Interviewer: What surface of the target does this binder cover? The target is the autoproteolytic subunit of bacterial translesion DNA polymerase V, and the design is an 88-residue minibinder.

Target sequence: MSSIHIIKGNFKEKMELPIAEGLKAGFPSPAEDYNHETLDFNRDLIRNPEATFYGKVEGDSMIEAGINDGDIAVIDRSIEAQDGDIVVGYINDEFTIKYLDLRHRKDGYIELRPANKDFKPIRIDADDDFEVWGVVIWTIKRWK

Starting binder: MPEMTREELYAEIARLVREGRVKKILFLALFESGEIVPHLIDAEVDMEAAIREAEETMAYFQEKYGDEAELWALLVPSTEEEAEARRQ

Backbone model:
């Protein structure tokens, strides 16, 4: 089974200072930048901090997309998900992380597709209890 | 502490770039002071150049900042369609 554990507050305990400080620098900051004008990591990298969450990835369903067990995903709930996005889906009272496949919508269903040959797509029919909870905009890896 | 070595992460990044699975790579050196040194790489224009730049950046960050800073990589994933198109 592969899932994701949402950690908005928990991510702040471990990575709050590095990512939060750098990503929050978009408010009126005297910090110098290369293009100097309005280049702003929050504006360019985190579009809506109020809707941005962090999730700890559990399991291997997305390893071919470079999302490994233990990685942190950055999730934006303000983005309308598009076909092919990596999303956090909410189904059967559980969160899962998958590709969103909207290509069968005209046939009455959609799929949540893994990036791992050992996992099967999840078919979502129109009357299933399902929600796209948010779109994964980054994954985070520490290497030192 | 770190889950991956530099060599393991580089191999992962190279694979992801060649397979079209990532669009951008942001390397960060994070100091205890709260200072951040970023380096952004666009992997969509020239895959092999991006892979070389990633290797050079990781080596530079480790040599210059590795004793004083945590080193992180943030990856912007491609859509499934974008990844499939790059394999064409």
């Amino acid at each position: 089974m592969s899932s994701i554990h949402i950690i908005k507050g928990n991510f702040k305990e471990k990575m709050e200072l590095p990512i939060a400080e750098g990503l929050k620098a978009g408010f009126p900051s005297p910090a110098e930048d290369y293009n100097h004008e309005t280049l702003d990591f929050n504006r360019d990298l985190i579009r809506n901090p109020e809707a941005t969450f962090y999730g700890k990835v559990e399991g291997d369903s997305m390893i071919e997309a470079g999302i490994n067990d233990g990685d942190i995903a950055v999730i934006d709930r303000s983005i309308e998900a598009q076909d092919g996005d990596i999303v956090v889906g909410y189904i059967n009272d559980e969160f899962t992380i998958k590709y969103l496949d909207l290509r069968h919508r005209k046939d009455g269903y959609i799929e949540l597709r893994p990036a791992n040959k050992d996992f099967k797509p999840i078919r979502i029919d129109a009357d299933d209890d399902f929600e796209v909870w948010g779109v994964v905009i980054w994954t985070i890896k520490r290497w030192k | 502490m770190p889950e991956m070595t530099r060599e393991e992460l580089y191999a992962e990044i190279a694979r992801l770039v060649r397979e079209g699975r990532v669009k951008k790579i942001l390397f960060l050196a994070l100091f205890e002071s709260g200072e951040i040194v970023p380096h952004l790489i666009d992997a969509e224009v020239d895959m092999e150049a991006a892979i070389r730049e990633a290797e050079e950046t990781m080596a530079y960050f480790q040599e210059k900042y590795g004793d004083e800073a945590e080193l992180w990589a943030l990856l912007v994933p491609s859509t499934e369609e974008e990844a499939e198109a790059r394999r064409q």

Designer: It covers the target's last strand and tail, around W138 to K144, and neighboring patches near E64 and G84. The binder's third strand pairs with that strand through backbone hydrogen bonds. All structures and outcomes here are computed predictions, not measurements. Each variant mutates the template, meaning the best binder so far.

Interviewer: In the binder's opening loop, P2 rests against target K144. What does P2K do?

Designer: Predicted affinity increases, and P2K enters the template. The lysine only grazes target G70 and R142, but binder M1 now packs against target I72 and I140, and binder E3 forms a salt bridge with target R142. Removing the rigid proline may let the loop settle onto the target.

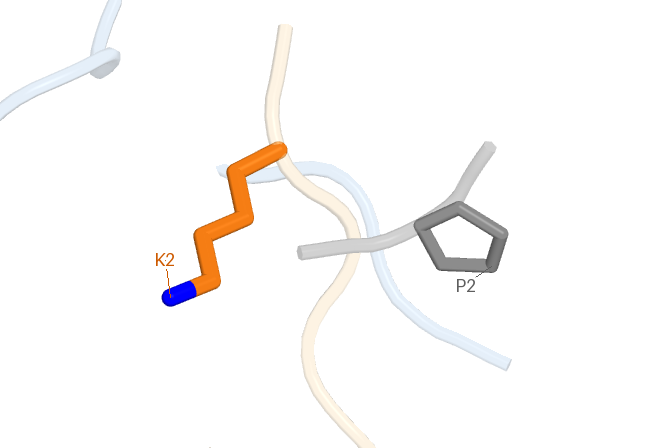
P2K, with the old binder overlaid on the new pose: the old side chain is gray, the new one orange, and target residues, blue in other close-ups, are too distant to appear. These views use one predicted model apiece and draw its polar contacts as dashes; the discussion ignores those that don't recur across predictions.

Interviewer: L75, in the third strand, pairs its backbone with target T139 and leans on target K141. How does L75H fare?

Designer: It is a poorer predicted binder. Histidine keeps the pairing and touches target G66 and T139, but both it and binder L9 lack the former packing with target K141. Leucine probably suits that lysine's hydrocarbon stem better than a polar ring does.

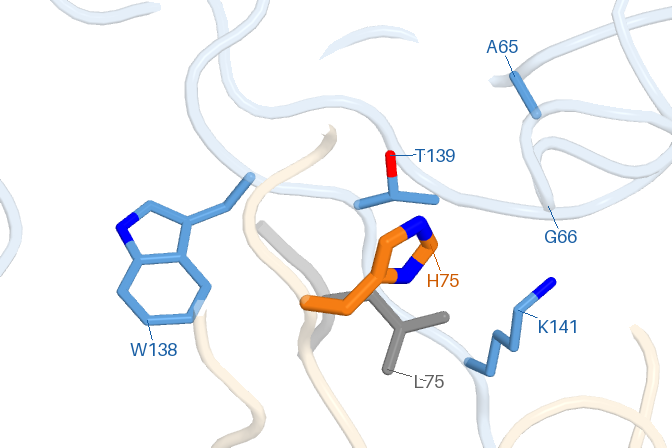
L75H among target A65, G66, W138, T139 and K141.

Interviewer: And E80V? This third-helix glutamate has a backbone bond to target G84, packing with target Y99 and a salt bridge to target R113.

Designer: Predicted affinity holds about level, so the template stays. The pose shifts, and valine keeps the backbone bond and tyrosine contact. Losing the salt bridge may be offset by ending repulsion from nearby target D101.

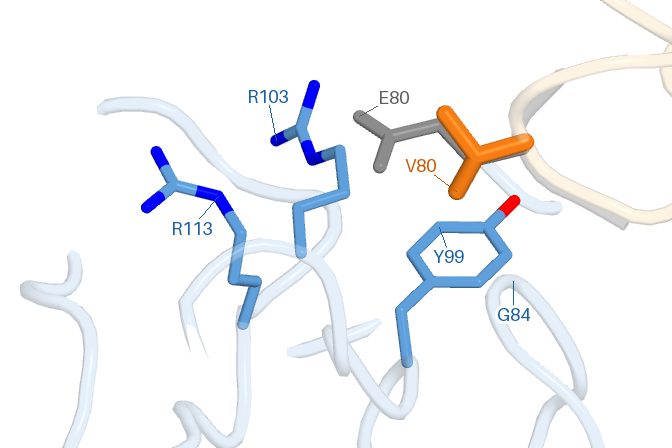
E80V with target G84, Y99, R103 and R113.

Interviewer: M4, in the opening loop, lies against target K141 and makes backbone bonds to target R142 and K144. What about M4R?

Designer: The modelled interaction gets weaker. Arginine gains a salt bridge to target D71 but brings positive charge beside target K141, and binder E3 loses its bridge to target R142. Those costs seem to outweigh the gain.

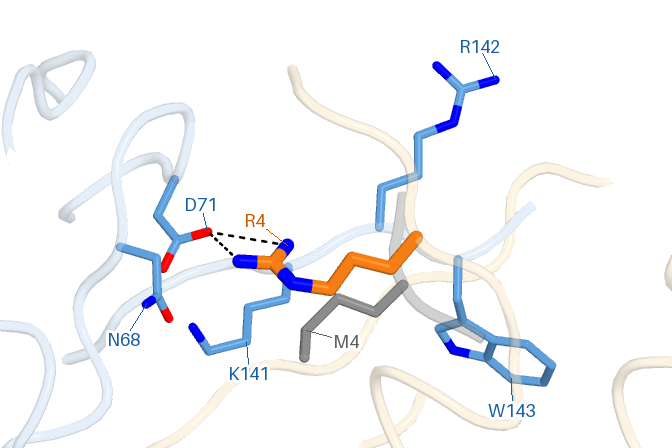
M4R near target N68, D71, K141, R142 and W143.

Interviewer: In the second helix, M58 packs against target W143. What follows from M58D?

Designer: Predicted affinity decreases sharply. Aspartate hydrogen-bonds to the tryptophan, but binder E3 and F61 lose their packing against it. A short, charged side chain is probably a poor substitute for nonpolar cover over that ring.

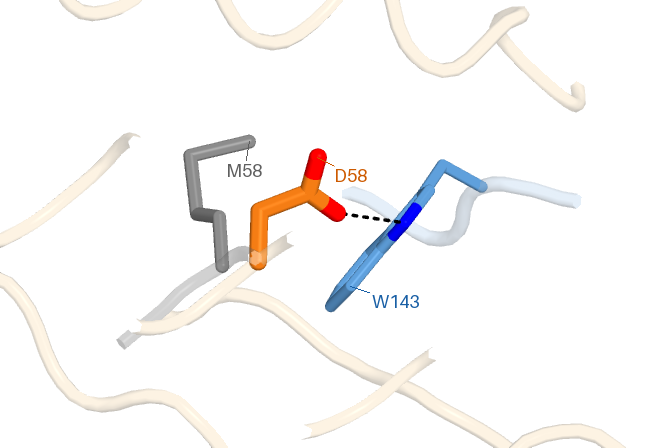
M58D beside target W143.

Interviewer: E12, in the first helix, hydrogen-bonds to target N68 and forms a salt bridge with target K141. What happens with E12Y?

Designer: The variant is far less likely to bind, by the model. No reliable pose emerges, so its contacts cannot be described. Losing the charge pairing, adding a bulky ring, or both could be responsible.

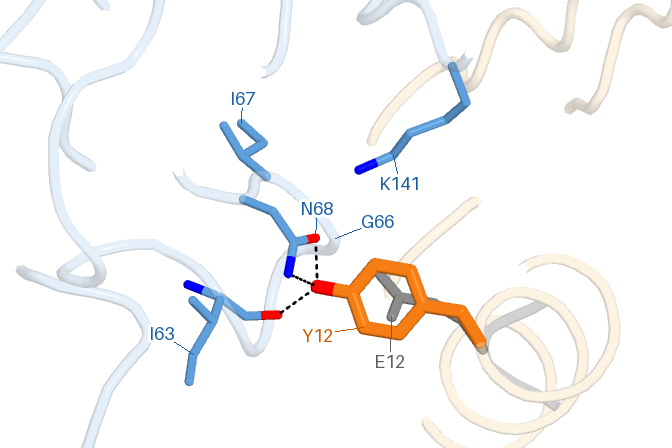
E12Y with target I63, G66, I67, N68 and K141.

Interviewer: P38, in the second strand, just brushes target P18 and L23. How does P38E compare?

Designer: It is computed to be favorable and joins P2K in the template. Glutamate packs against target F41, as does binder L28, while binder W72 reaches target P18. No salt bridge appears, so the benefit may come from relieving a strand of proline rather than from charge.

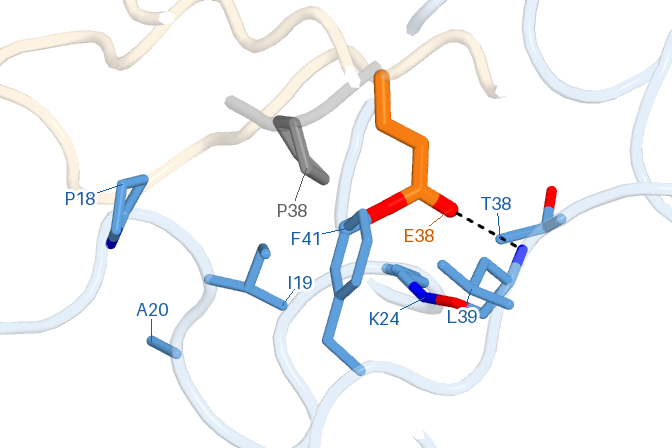
P38E amid target residues including P18, L39 and F41.

Interviewer: E56, in the second helix, has no steady partner on the target. Does E56R matter?

Designer: The prediction hardly moves, and the mutation is left out. Arginine finds no lasting contact either, which probably explains why reversing the charge is tolerated.

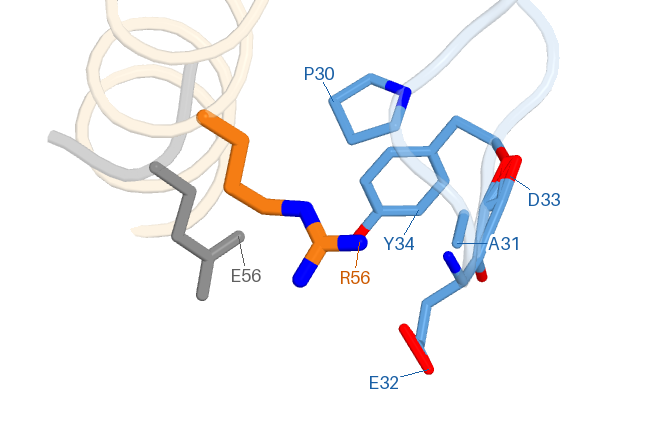
E56R with target P30 through Y34.

Interviewer: What of K2R/F61L? K2 skims target R142, and F61, in the second helix, sits against target W143.

Designer: Predicted affinity is essentially unchanged, and so the template stands. Arginine only skims target G70 and R142, and leucine still meets the tryptophan. Each seems to preserve the old residue's role.

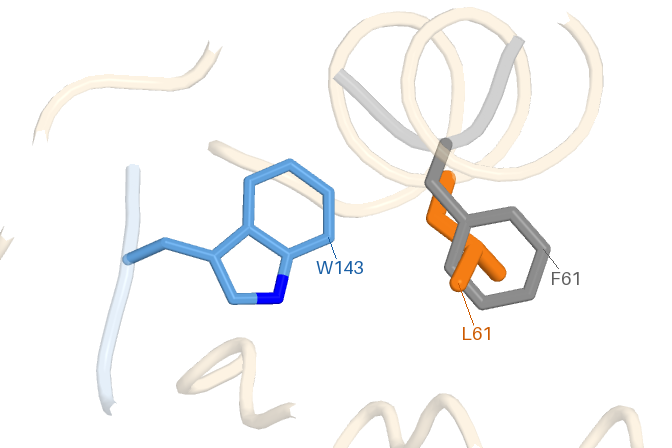
F61L beside target W143.

Interviewer: W72F/V76M alters the third strand. W72 touches target P18 and I140 and has a backbone hydrogen bond with target W143, while V76 touches target W138. What is the result?

Designer: The modelled interaction gets stronger, and both mutations are carried forward. Phenylalanine keeps the hydrogen bond and packs against target I140 and R142. Methionine stays on target W138, now joined by binder K24, and binder Q62 gains packing with target W143. The fit around the target's tryptophans may improve, but neither mutation can be credited alone.

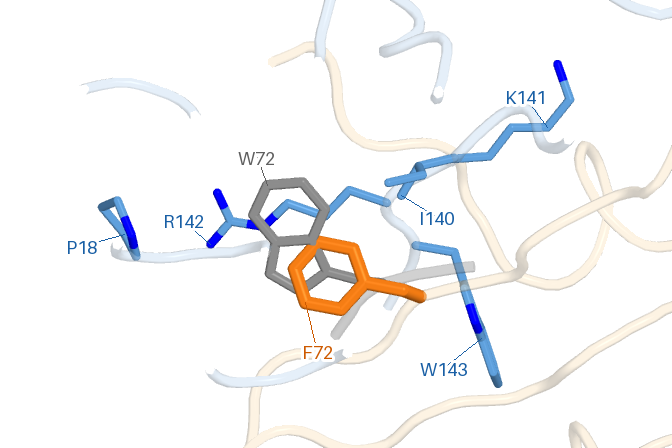
W72F with target P18 and I140 through W143.

Interviewer: On that same strand, L75 contacts target T139 and K141, and P77 rests on target I86. How about L75V/P77E?

Designer: It is a much poorer predicted binder. Valine keeps the backbone pairing but no longer reaches target K141, and glutamate puts a charge against nonpolar target I86. Binder M4, R6 and Q62 also lose hydrogen bonds to target K144. Either mutation could be the main cause.

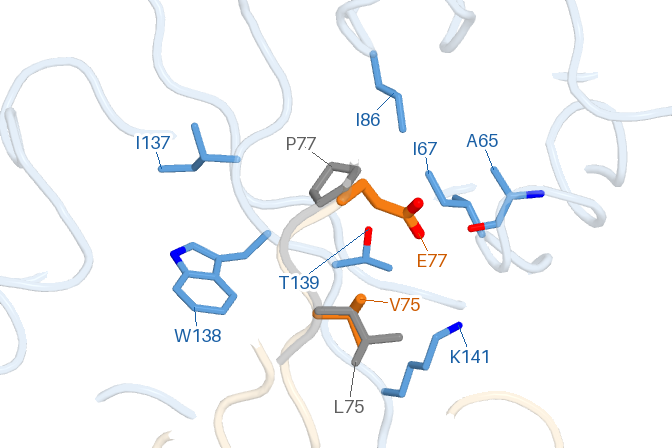
L75V/P77E with target residues including I86, W138, T139 and K141.

Interviewer: At the binder's tip, M1 lies across target I72, I140, K141 and R142. What does M1W bring?

Designer: No real change in predicted affinity, so methionine remains. Tryptophan reaches target F11 and gives up target K141 while keeping the rest, apparently an even trade.

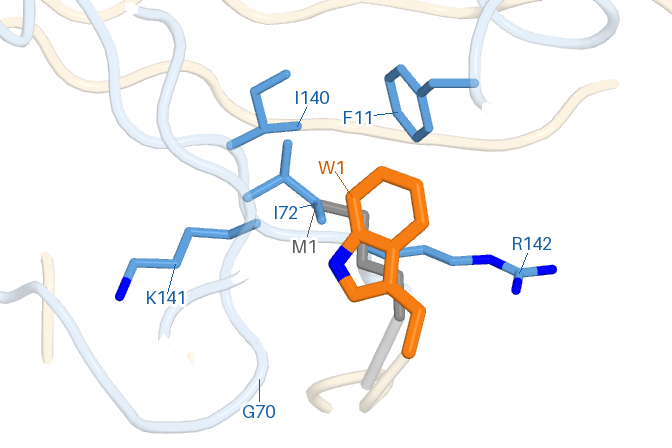
M1W among target F11, G70, I72 and I140 through R142.

Interviewer: Second-strand I36 touches target G22, and loop residue T79 touches target G84. Where does I36V/T79S land?

Designer: About level with the template in the model, and it is not adopted. Valine has no steady contact, while serine stays against target G84. Binder E80 loses its salt bridge to target R113, again suggesting that this bridge is dispensable.

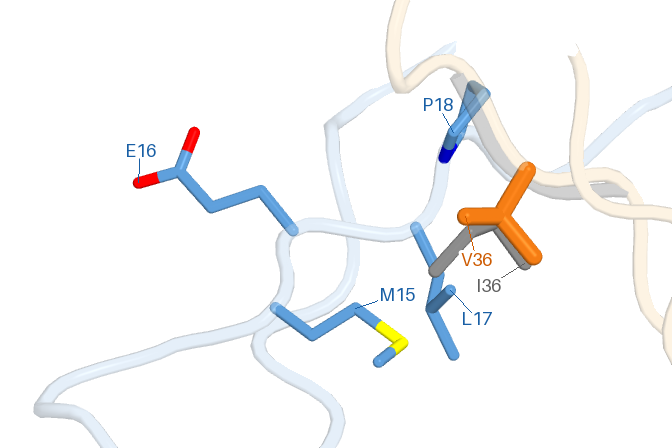
I36V, with the old binder overlaid on the new pose, near target M15 through P18.

Interviewer: And I36V alone, shortening the side chain that meets target G22?

Designer: It too is computed to be neutral, and isoleucine stays. The contact disappears again, so it probably contributes little, though binder Q62 and L74 pick up packing with target K144 and L45, respectively.

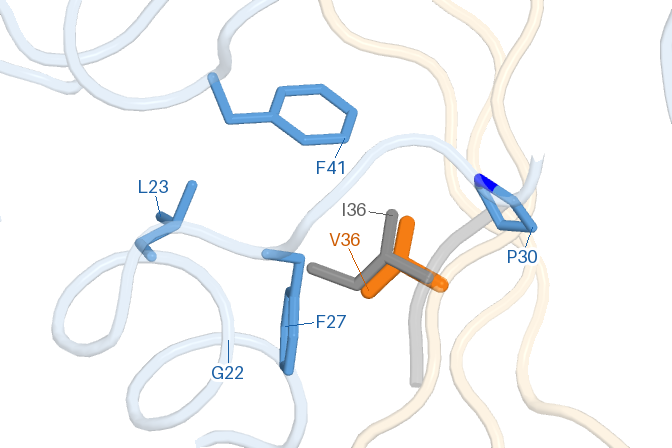
I36V with target G22, L23, F27, P30 and F41.

Interviewer: Consider M1I/L71Y. M1 covers the patch around target I72 and I140, and third-strand L71 both packs and pairs its backbone with target W143.

Designer: The modelled interaction is about as strong as before, and neither is kept. Isoleucine retains most of the patch, and tyrosine preserves the pairing while reaching target K144. Binder D67 also forms a salt bridge with that lysine. The contacts don't explain why these additions bring no gain.

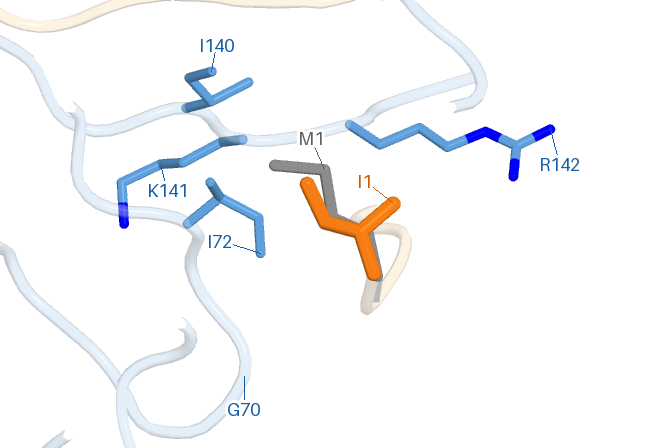
M1I with target G70, I72 and I140 through R142.

Interviewer: T5, in the opening loop, lightly touches target K144, and second-helix K64 has no stable contact. What comes of T5S/K64E?

Designer: By the model, it is about equally likely to bind, leaving the template as it is. Serine makes the same glancing contact and glutamate finds no partner, so both positions look peripheral.

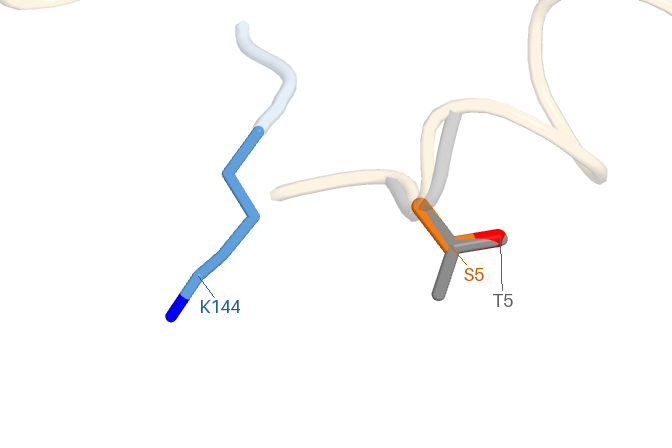
T5S, with the old binder overlaid on the new pose, near target K144.

Interviewer: Back on the third strand, F72 contacts target I140, R142 and W143, and L75 contacts target T139 and K141. What does F72I/L75N do?

Designer: It is computed to be unfavorable. The pose shifts: binder I72 now pairs with target K141, and binder E70 with target W143, as though the strand has slipped by a residue. Asparagine touches target W138 instead of leucine's partners, and binder L9, E12 and F61 lose contacts. The slip plausibly explains the decline, but it cannot be assigned to either mutation.

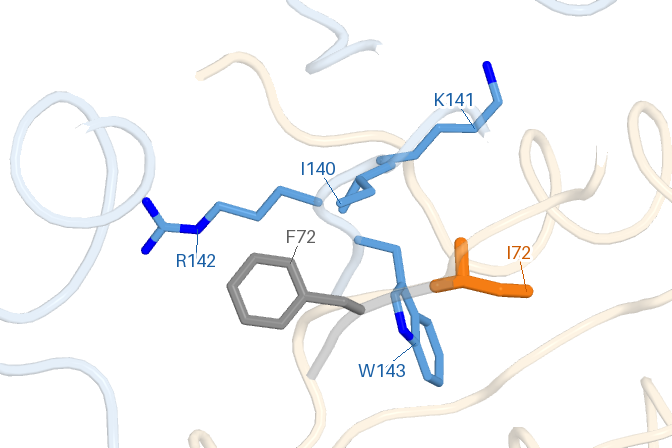
F72I alongside target I140 through W143.

Interviewer: E81, in the third helix, presses against target D83 despite their like charges. What about E81D?

Designer: Predicted affinity stays much the same, and glutamate is retained. Aspartate drops the packing but remains near target D83, so any repulsion presumably persists.

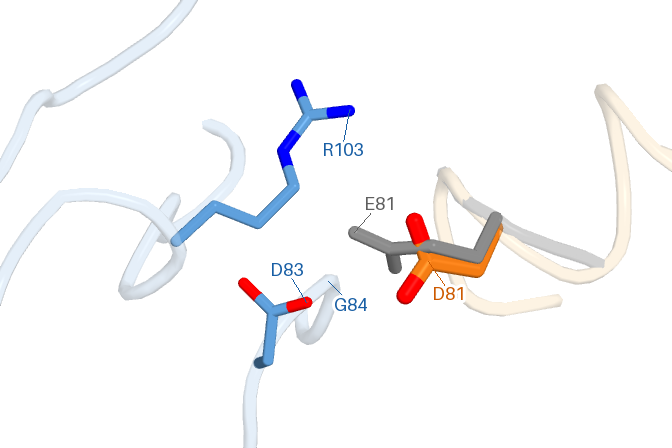
E81D with target D83, G84 and R103.

Interviewer: Which design comes out best overall?

Designer: The one carrying P2K/P38E/W72F/V76M. It is a far better predicted binder than the start, with a confidently modelled interface.

Final binder: MKEMTREELYAEIARLVREGRVKKILFLALFESGEIVEHLIDAEVDMEAAIREAEETMAYFQEKYGDEAELFALLMPSTEEEAEARRQ

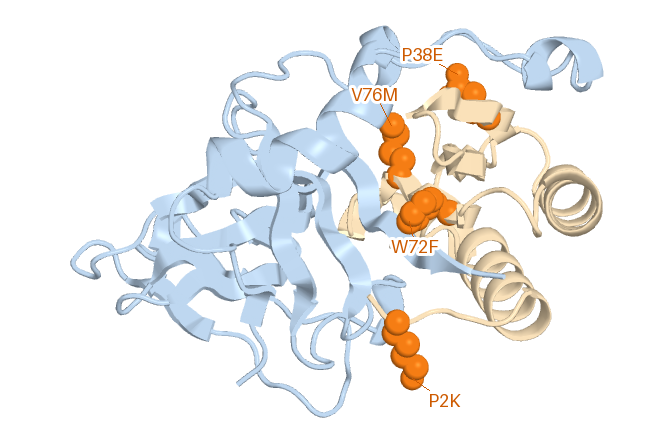
The whole final complex, with the target pale blue, the binder pale orange and the side chains of P2K/P38E/W72F/V76M as orange spheres.

Interviewer: So what does this target want from a binder?

Designer: The predictions favor a strand held in register, with binder L71, A73 and L75 pairing with target W143, K141 and T139. Around it they favor nonpolar cover: binder F72, L74 and M76 over target I140 and W138, and binder M58 and F61 against target W143, with leucine apparently tolerated at 61. Target K141 seems best served by binder M4, L9 and L75 along its stem, with acidic binder E12 nearby, bonded to target N68.

They also favor replacing the prolines at binder positions 2 and 38, where lysine and glutamate may act mainly by letting neighbors settle. They disfavor aspartate at binder position 58, arginine at 4 and tyrosine at 12, and every variant that replaces L75 is a poorer predicted binder. An added hydrogen bond or salt bridge is not enough in itself: the model favors designs that keep the packing around the paired strands intact.